# Notebook: a nanobody on the mixed-charge face of a single-stranded DNA-binding protein

The target was the single-stranded DNA-binding protein of *Enterococcus plantarum*, or one domain of it. All structures and outcomes below were computed; none was measured in an assay.

The site posed a mixed chemical problem. Acidic E22, E67 and D71 lay near basic K64, with nonpolar L25, I68 and A70 and aromatic Y27 among them. A binder had to satisfy charge without wasting the greasy patches.

Target sequence: MERGSLMNADNLVVLNGRLTKEVDLRYSQNGNAVAKFTVAVSRSRKEQDGSRKADFHNCIAFLKTAEIIADHFIKGSMIGIVGELQDNNYEKDGVKHYNKQIVVDTFGFRESRASSDN

The binder was a nanobody, a single antibody domain that binds mainly through three loops, CDR1 to CDR3. Residues were numbered sequentially along each chain.

Starting binder: QVQLQESGGGLVQAGGSLRLSCAASGSTSSIRRMGWYRQAPGKQRELVAVIFRRNINYADSVKGRFTISRDNAKNTVYLQMDSLRPEDTAVYYCNAKTSSGLDVLYWGQGTQVTVSS

Here is the predicted structure of the unmutated complex.
């Protein structure tokens, strides 16, 4: 886990879930990669009809982490994320939007072998 | 172990078009990312367009005017440049990356694009 940066013990997010869509990989003017993606995490509690609600968490990754995630994960892939929660507020057409995102520190594969065996 | 050769540069009038090509040779099966950068005299090299798997990215200054495409069978990436402006004048460099992350980057020699007003 230890890297060129310190994990913030006061702000730690761990997610295990599935990608909801293809990773949105973009590059800055200097060629630095940025990946945005959303992880769906099912709640543990069942609803009255037996279904489970899911929460959708916006994630952002940078540099080599961004490219590795975009290269190895597709829509529906399981992924494990360790990172921190940050504001992602913006204003568009005079309207303020108050959002959160998870800045990825590390990630892990959670996918079992290909389902073609099922 | 990857070699990149750009072609298609030249002199063109403002409003005109050019198509750049970049052919990759050598150990090309490992290429993950290809793209175009440019550097105008006295300026820093900047990203123009990149293609990584199914993701395509453009600099804001060229969106709607430039189109990147890739022919995997020929290991060639193209940059169609339409509605050219004098500020597009630069040396255009092809770039390739053979693995995810910060592994090996390969650069071409560059091709000059000059747009006269």
């Amino acid at each position: 886990m230890e890297r060129g940066s310190l994990m913030n013990a006061d702000n730690l997010v761990v997610l295990n879930g599935r990608l909801t869509k293809e990773v949105d990989l973009r590059y800055s003017q200097n060629g630095n990669a940025v990946a945005k993606f959303t992880v769906a995490v099912s709640r543990s509690r069942k609803e009255q009809d037996g279904s489970r609600k899911a929460d959708f968490h916006n994630c952002i990754a940078f540099l080599k982490t961004a490219e590795i995630i975009a290269d190895h994960f597709i829509k529906g892939s399981m992924i494990g994320i360790v990172g921190e929660l940050q504001d992602n507020n913006y204003e568009k057409d005079g309207v303020k939007h108050y959002n959160k995102q998870i800045v990825v520190d590390t990630f892990g594969f959670r996918e079992s072998r290909a389902s073609s065996d099922n | 172990q990857v070699q990149l050769q750009e072609s298609g540069g030249g002199l063109v009038q403002a409003g005109g078009s050019l198509r750049l090509s970049c052919a990759a040779s050598g150990s090309t099966s490992s290429i993950r990312r290809m793209g175009w950068y440019r550097q105008a005299p006295g300026k820093q090299r900047e990203l123009v367009a990149v293609i990584f798997r199914r993701n395509i990215n453009y600099a804001d200054s060229v969106k709607g005017r430039f189109t990147i495409s890739r022919d995997n069978a020929k290991n060639t990436v193209y940059l169609q440049m339409d509605s050219l402006r004098p500020e597009d004048t630069a040396v255009y460099y092809c770039n390739a990356k053979t693995s995810s992350g910060l592994d090996v980057l390969y650069w071409g020699q560059g091709t000059q694009v000059t747009v006269s007003s």

In the starting model, binder R32 and R33 (CDR1) formed salt bridges with target D71 and E67. In CDR2, F52 lay against L25, A70 and D71, R53 held D71, N55 touched L25, and N57 hydrogen-bonded to the backbone of L25 and Y27. K97 (CDR3) paired with E67. This design was the first reference, the best design so far, against which each trial was compared.

## Trial 1: S100A

The S100A variant, altered in CDR3, had an estimated affinity for the target close to that of the reference, which stayed in place. S100 had no steady contact with the target, and neither did A100. Losing a small polar group there probably cost little because nothing on the target was using it.

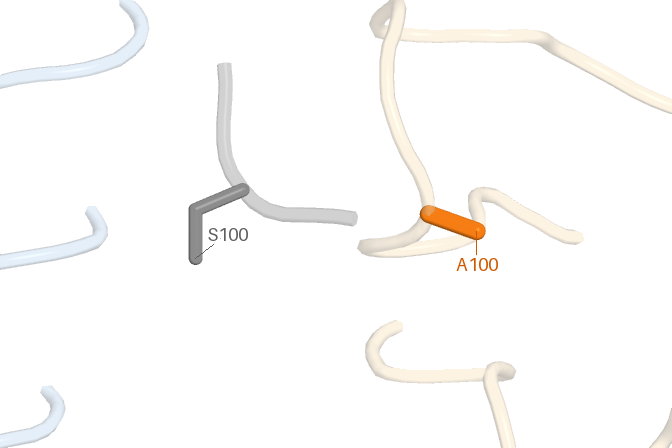
Close-up of S100A, old side chain gray and new one orange, with the old binder laid onto the new pose and no target residue (blue elsewhere) close enough to be drawn. These views use one predicted model apiece and draw its polar contacts as dashes; the discussion ignores those that don't recur across predictions.

## Trial 2: R53K

For the R53K variant, in CDR2, predicted affinity relative to the reference stayed about level, and the substitution was not carried forward. R53 had touched D71, formed a salt bridge with it and hydrogen-bonded to its backbone. K53 kept the contact and the salt bridge but lost the hydrogen bond. The retained positive charge beside an acidic residue may explain the small effect.

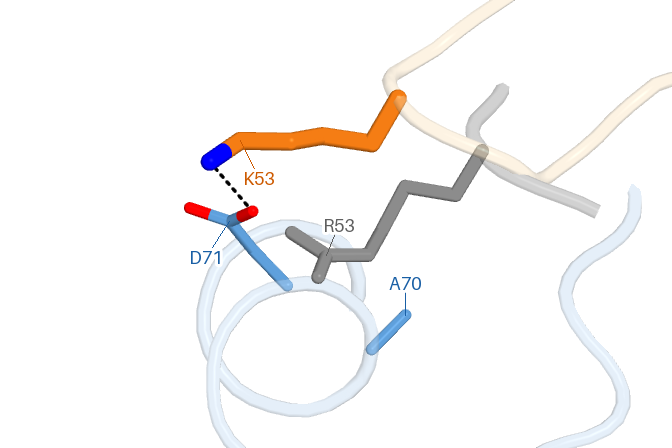
Close-up of R53K with target residues A70 and D71.

## Trial 3: R32S and G101E

Record — substitution set R32S, G101E; predicted standing against the reference: about equal. The reference was kept. S32 (CDR1) lost the salt bridge with D71, and E101 (CDR3) lost G101's slight contact with K64. N57 also gave up its hydrogen bond to the backbone of Y27, while framework residue E46 came to rest against Q29. The new contact may have offset some of the loss, but the paired substitutions could not be judged separately.

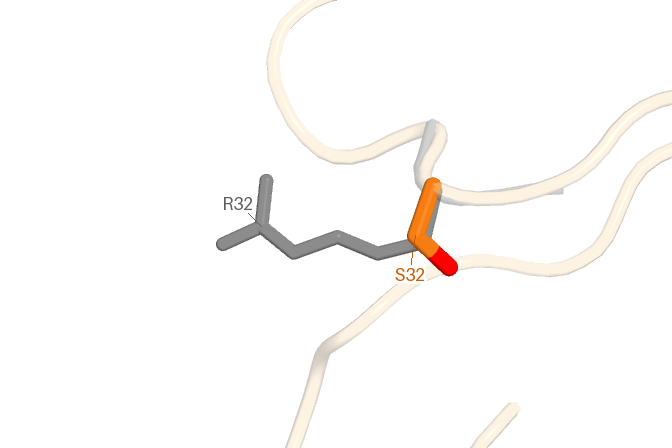
Close-up of R32S, with the old binder laid onto the new pose and no target residue close enough to be drawn.

## Trial 4: R32Y

The R32Y variant's affinity for the target was estimated to be plainly higher than that of the reference, and it became the new reference. Y32 replaced the D71 salt bridge with only a light touch on E67. K97 lost its salt bridge with E67, while E46 gained contact with Q29. The contacts alone did not explain the gain; an uncharged aromatic ring may simply have suited this mixed-charge spot better than arginine.

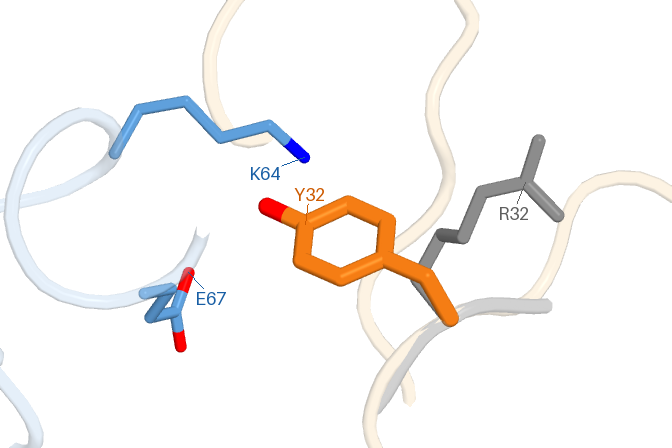
Close-up of R32Y, with the old binder laid onto the new pose and target residues K64 and E67 drawn.

## Trial 5: K97R

For the K97R variant, in CDR3, predicted affinity relative to the reference fell, so K97 was retained. K97 had no steady target contact in this reference, and the model of R97 was too uncertain to assign any. Both side chains are positively charged, so charge alone could not account for the drop. Arginine's greater bulk was a possible cause, but the contacts did not settle it.

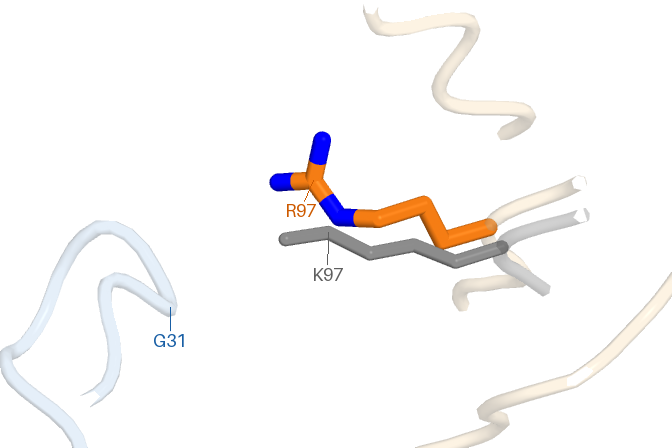
Close-up of K97R with target residue G31.

## Trial 6: N55G and N57L

Record — substitution set N55G, N57L; predicted standing against the reference: far below it. Neither CDR2 substitution was carried forward. N55 had rested on L25; N57 had touched R26 and Y27 and hydrogen-bonded to the backbone of L25 and Y27. The variant's placement was too uncertain to list replacement contacts. Leucine cannot make asparagine's side-chain hydrogen bonds, which may have contributed, but the two substitutions were not separated.

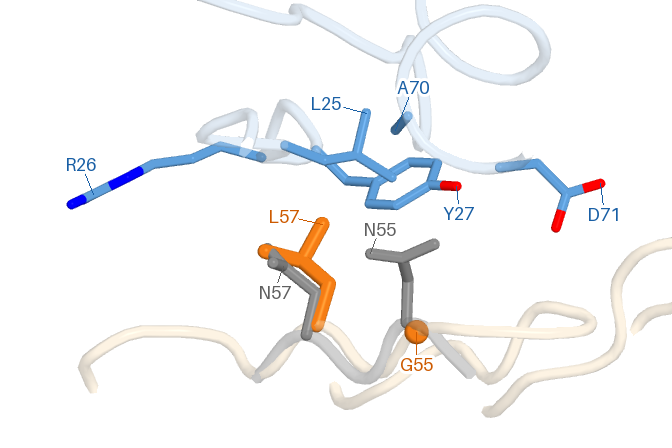
Close-up of N55G and N57L, with the variant laid onto the earlier design's pose and target residues L25, R26, Y27, A70 and D71 drawn.

## Trial 7: Y32H and F52H

The variant carrying Y32H (CDR1) and F52H (CDR2) had an estimated affinity for the target lower than that of the reference, which was kept. Y32 had lightly touched E67, and F52 had lain against E67 and D71. Neither histidine could be placed reliably. Histidine is more polar than phenylalanine, which may have suited position 52 poorly, but the loss could not be assigned to either substitution.

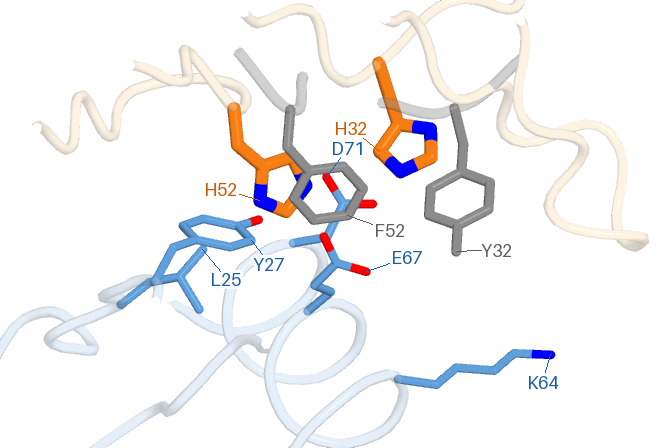
Close-up of Y32H and F52H with target residues L25, Y27, K64, E67 and D71.

## Trial 8: N55R and L105D

For the variant with N55R (CDR2) and L105D (CDR3), predicted affinity relative to the reference rose by a large margin. Both substitutions were carried forward. N55 had touched only L25. R55 formed a salt bridge with E22, hydrogen-bonded to the backbone of V23 and A70, and lay along L25 and A70. Position 105 had no steady contact before or after. L47 shifted from Q29 to G31, and N57 lost its hydrogen bond to the backbone of L25. Pairing arginine's positive charge with E22 was a plausible source of the gain, though L105D was not tested alone.

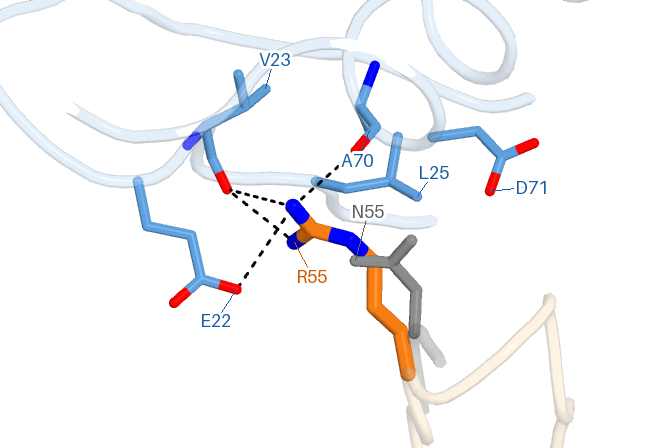
Close-up of N55R with target residues E22, V23, L25, A70 and D71.

## Trial 9: F52Y and R55L

Record — substitution set F52Y, R55L; predicted standing against the reference: about equal. The reference, with F52 and R55, was kept. Y52 still met E67 and D71 but left L25. L55 lost R55's salt bridge and hydrogen bonds, resting instead on A70 and D71. E46 lost a hydrogen bond to Q29, while R54 gained a salt bridge with D71 and a hydrogen bond to its backbone. Those new R54 contacts may have compensated for what R55 gave up.

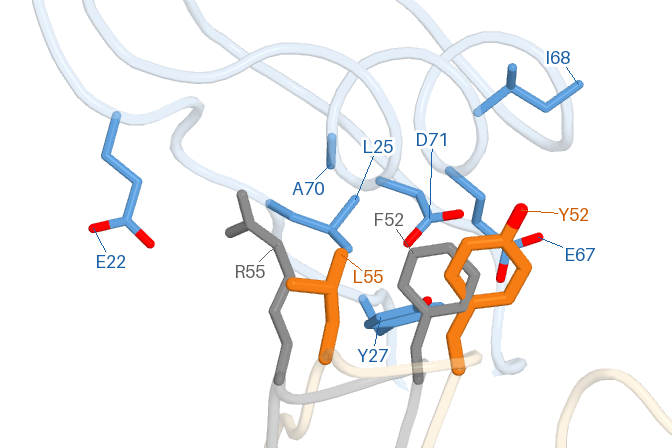
Close-up of F52Y and R55L with target residues E22, L25, Y27, E67, I68, A70 and D71.

## Trial 10: F52L

The F52L variant's affinity for the target was estimated to be far higher than that of the reference, and it became the new reference. L52 kept contact with E67 and D71 but lost L25. R33 also left Y27, and R53 lost its salt bridge with D71. Meanwhile Y32 gained a hydrogen bond to E67 and contact with E67 and I68. The smaller leucine may have allowed Y32 to engage more fully.

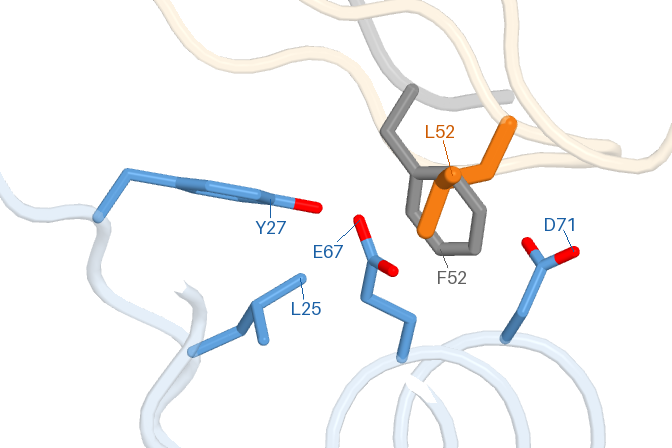
Close-up of F52L with target residues L25, Y27, E67 and D71.

## Trial 11: L52Q

For the L52Q variant, predicted affinity relative to the reference fell sharply, and L52 was retained. L52 had lain against E67 and D71. Q52 touched E67, hydrogen-bonded to its backbone and to Y27, but lost D71. R53 regained a salt bridge with D71, and D103 gained contact with K64. Even so, these polar contacts did not compensate; glutamine's polarity probably suited the position less well than leucine's nonpolar side chain.

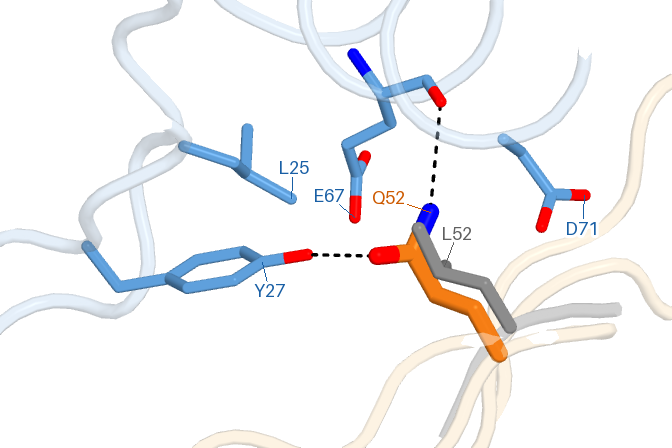
Close-up of L52Q with target residues L25, Y27, E67 and D71.

## Trial 12: N57D

Record — substitution set N57D; predicted standing against the reference: below it. N57 was kept. Both side chains rested on Y27, but D57 lost the hydrogen bond that N57 had made to the backbone of L25. That loss, along with the added negative charge, was a likely reason for the decline.

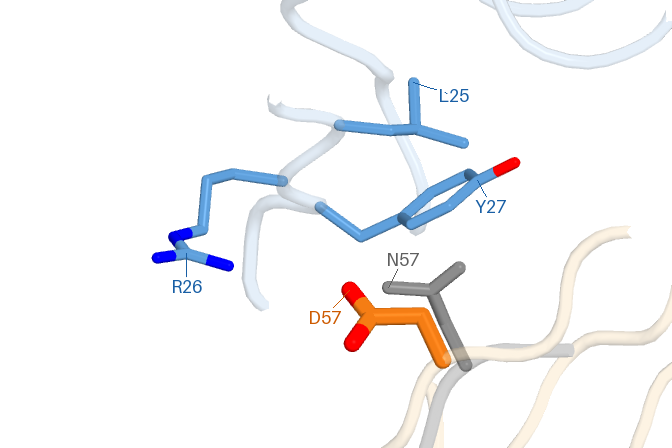
Close-up of N57D with target residues L25, R26 and Y27.

## Trial 13: S100D

The S100D variant's affinity for the target was estimated to be close to that of the reference, which stayed in place. S100 had only grazed K64, and D100 made no steady contact. The added negative charge evidently found no lasting partner in the model.

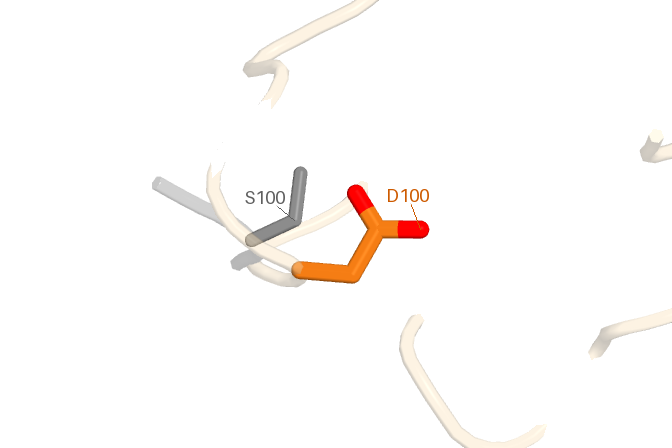
Close-up of S100D, with no target residue close enough to be drawn.

## Trial 14: S99D and L102D

For the variant with S99D and L102D, both in CDR3, predicted affinity relative to the reference stayed about level; neither was carried forward. Residue 99 hydrogen-bonded to K64 through its own backbone before and after, while position 102 had no steady contact in either model. A bond made by the backbone can survive a side-chain change, which fits the result.

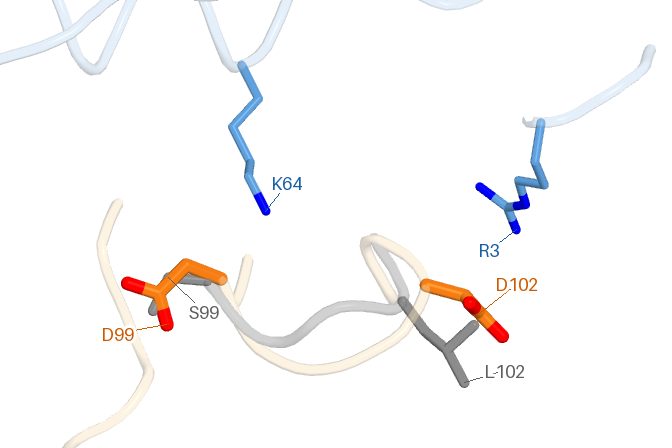
Close-up of S99D and L102D with target residues R3 and K64.

## Trial 15: D103I

Record — substitution set D103I; predicted standing against the reference: about equal. D103 was kept. It had formed a salt bridge with K64, whereas I103 had no steady contact. That salt bridge therefore seemed to contribute little to the predicted affinity.

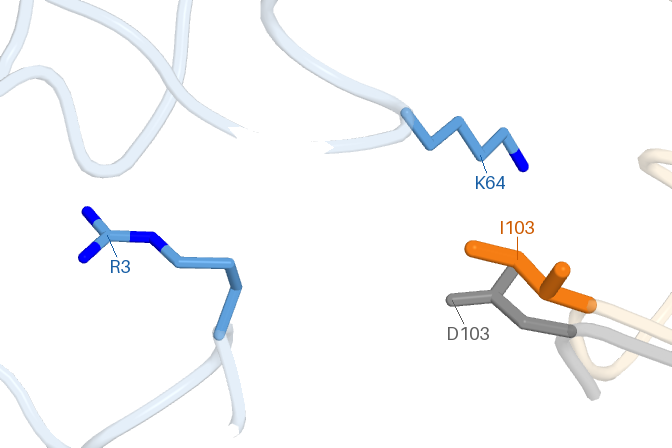
Close-up of D103I with target residues R3 and K64.

## Trial 16: Y32L

The Y32L variant's affinity for the target was estimated to be lower than that of the reference, so Y32 was retained. L32 still touched K64 and I68 but lost both contact and hydrogen bond with E67. R33 and N57 lost hydrogen bonds to the backbone of G31 and L25. R53 regained its D71 salt bridge, and G101 gained a backbone hydrogen bond to K64; D103 exchanged its K64 salt bridge for simple contact. Leucine's inability to hydrogen-bond through its side chain probably contributed to the decline.

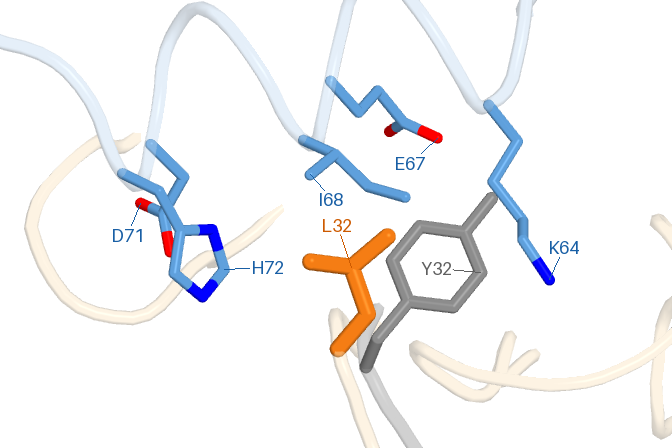
Close-up of Y32L with target residues K64, E67, I68, D71 and H72.

## The final design

The best design was the reference set in trial 10, carrying R32Y, F52L, N55R and L105D. Its predicted affinity was far higher than the starting binder's, and its modelled interface was confident.

Final binder: QVQLQESGGGLVQAGGSLRLSCAASGSTSSIYRMGWYRQAPGKQRELVAVILRRRINYADSVKGRFTISRDNAKNTVYLQMDSLRPEDTAVYYCNAKTSSGLDVDYWGQGTQVTVSS

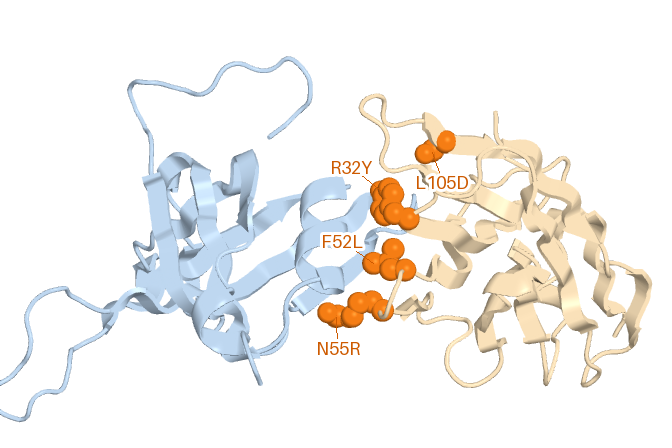
The whole final complex, target pale blue and binder pale orange, with side chains that differ from the start shown as orange spheres.

## What this target wants from a binder

The predictions favored a CDR1 and CDR2 interface built around a few specific side chains. At position 32, they favored tyrosine, which reached K64, E67 and I68; arginine and leucine each fared worse in single substitutions. At position 52, they favored leucine against E67 and D71. Phenylalanine was weaker and glutamine much weaker, so polar replacements there are best avoided.

Asparagine suited position 57, where it touched Y27 and bonded to the backbone of L25; aspartate was predicted to be worse. Arginine at 55 could meet E22, but its benefit was never isolated, and leucine there held level alongside F52Y. A positive charge at 53 suited the area near D71, with lysine and arginine about equal in the starting design. R33 and R54 also met acidic residues in the final model, though neither was varied.

CDR3 was more forgiving at 99, 100, 102 and 103, but K97 was favored over arginine. The broader lesson is not to count salt bridges: losing one with D71 or K64 could cost little, and regaining one with D71 did not rescue a poor choice at 32 or 52.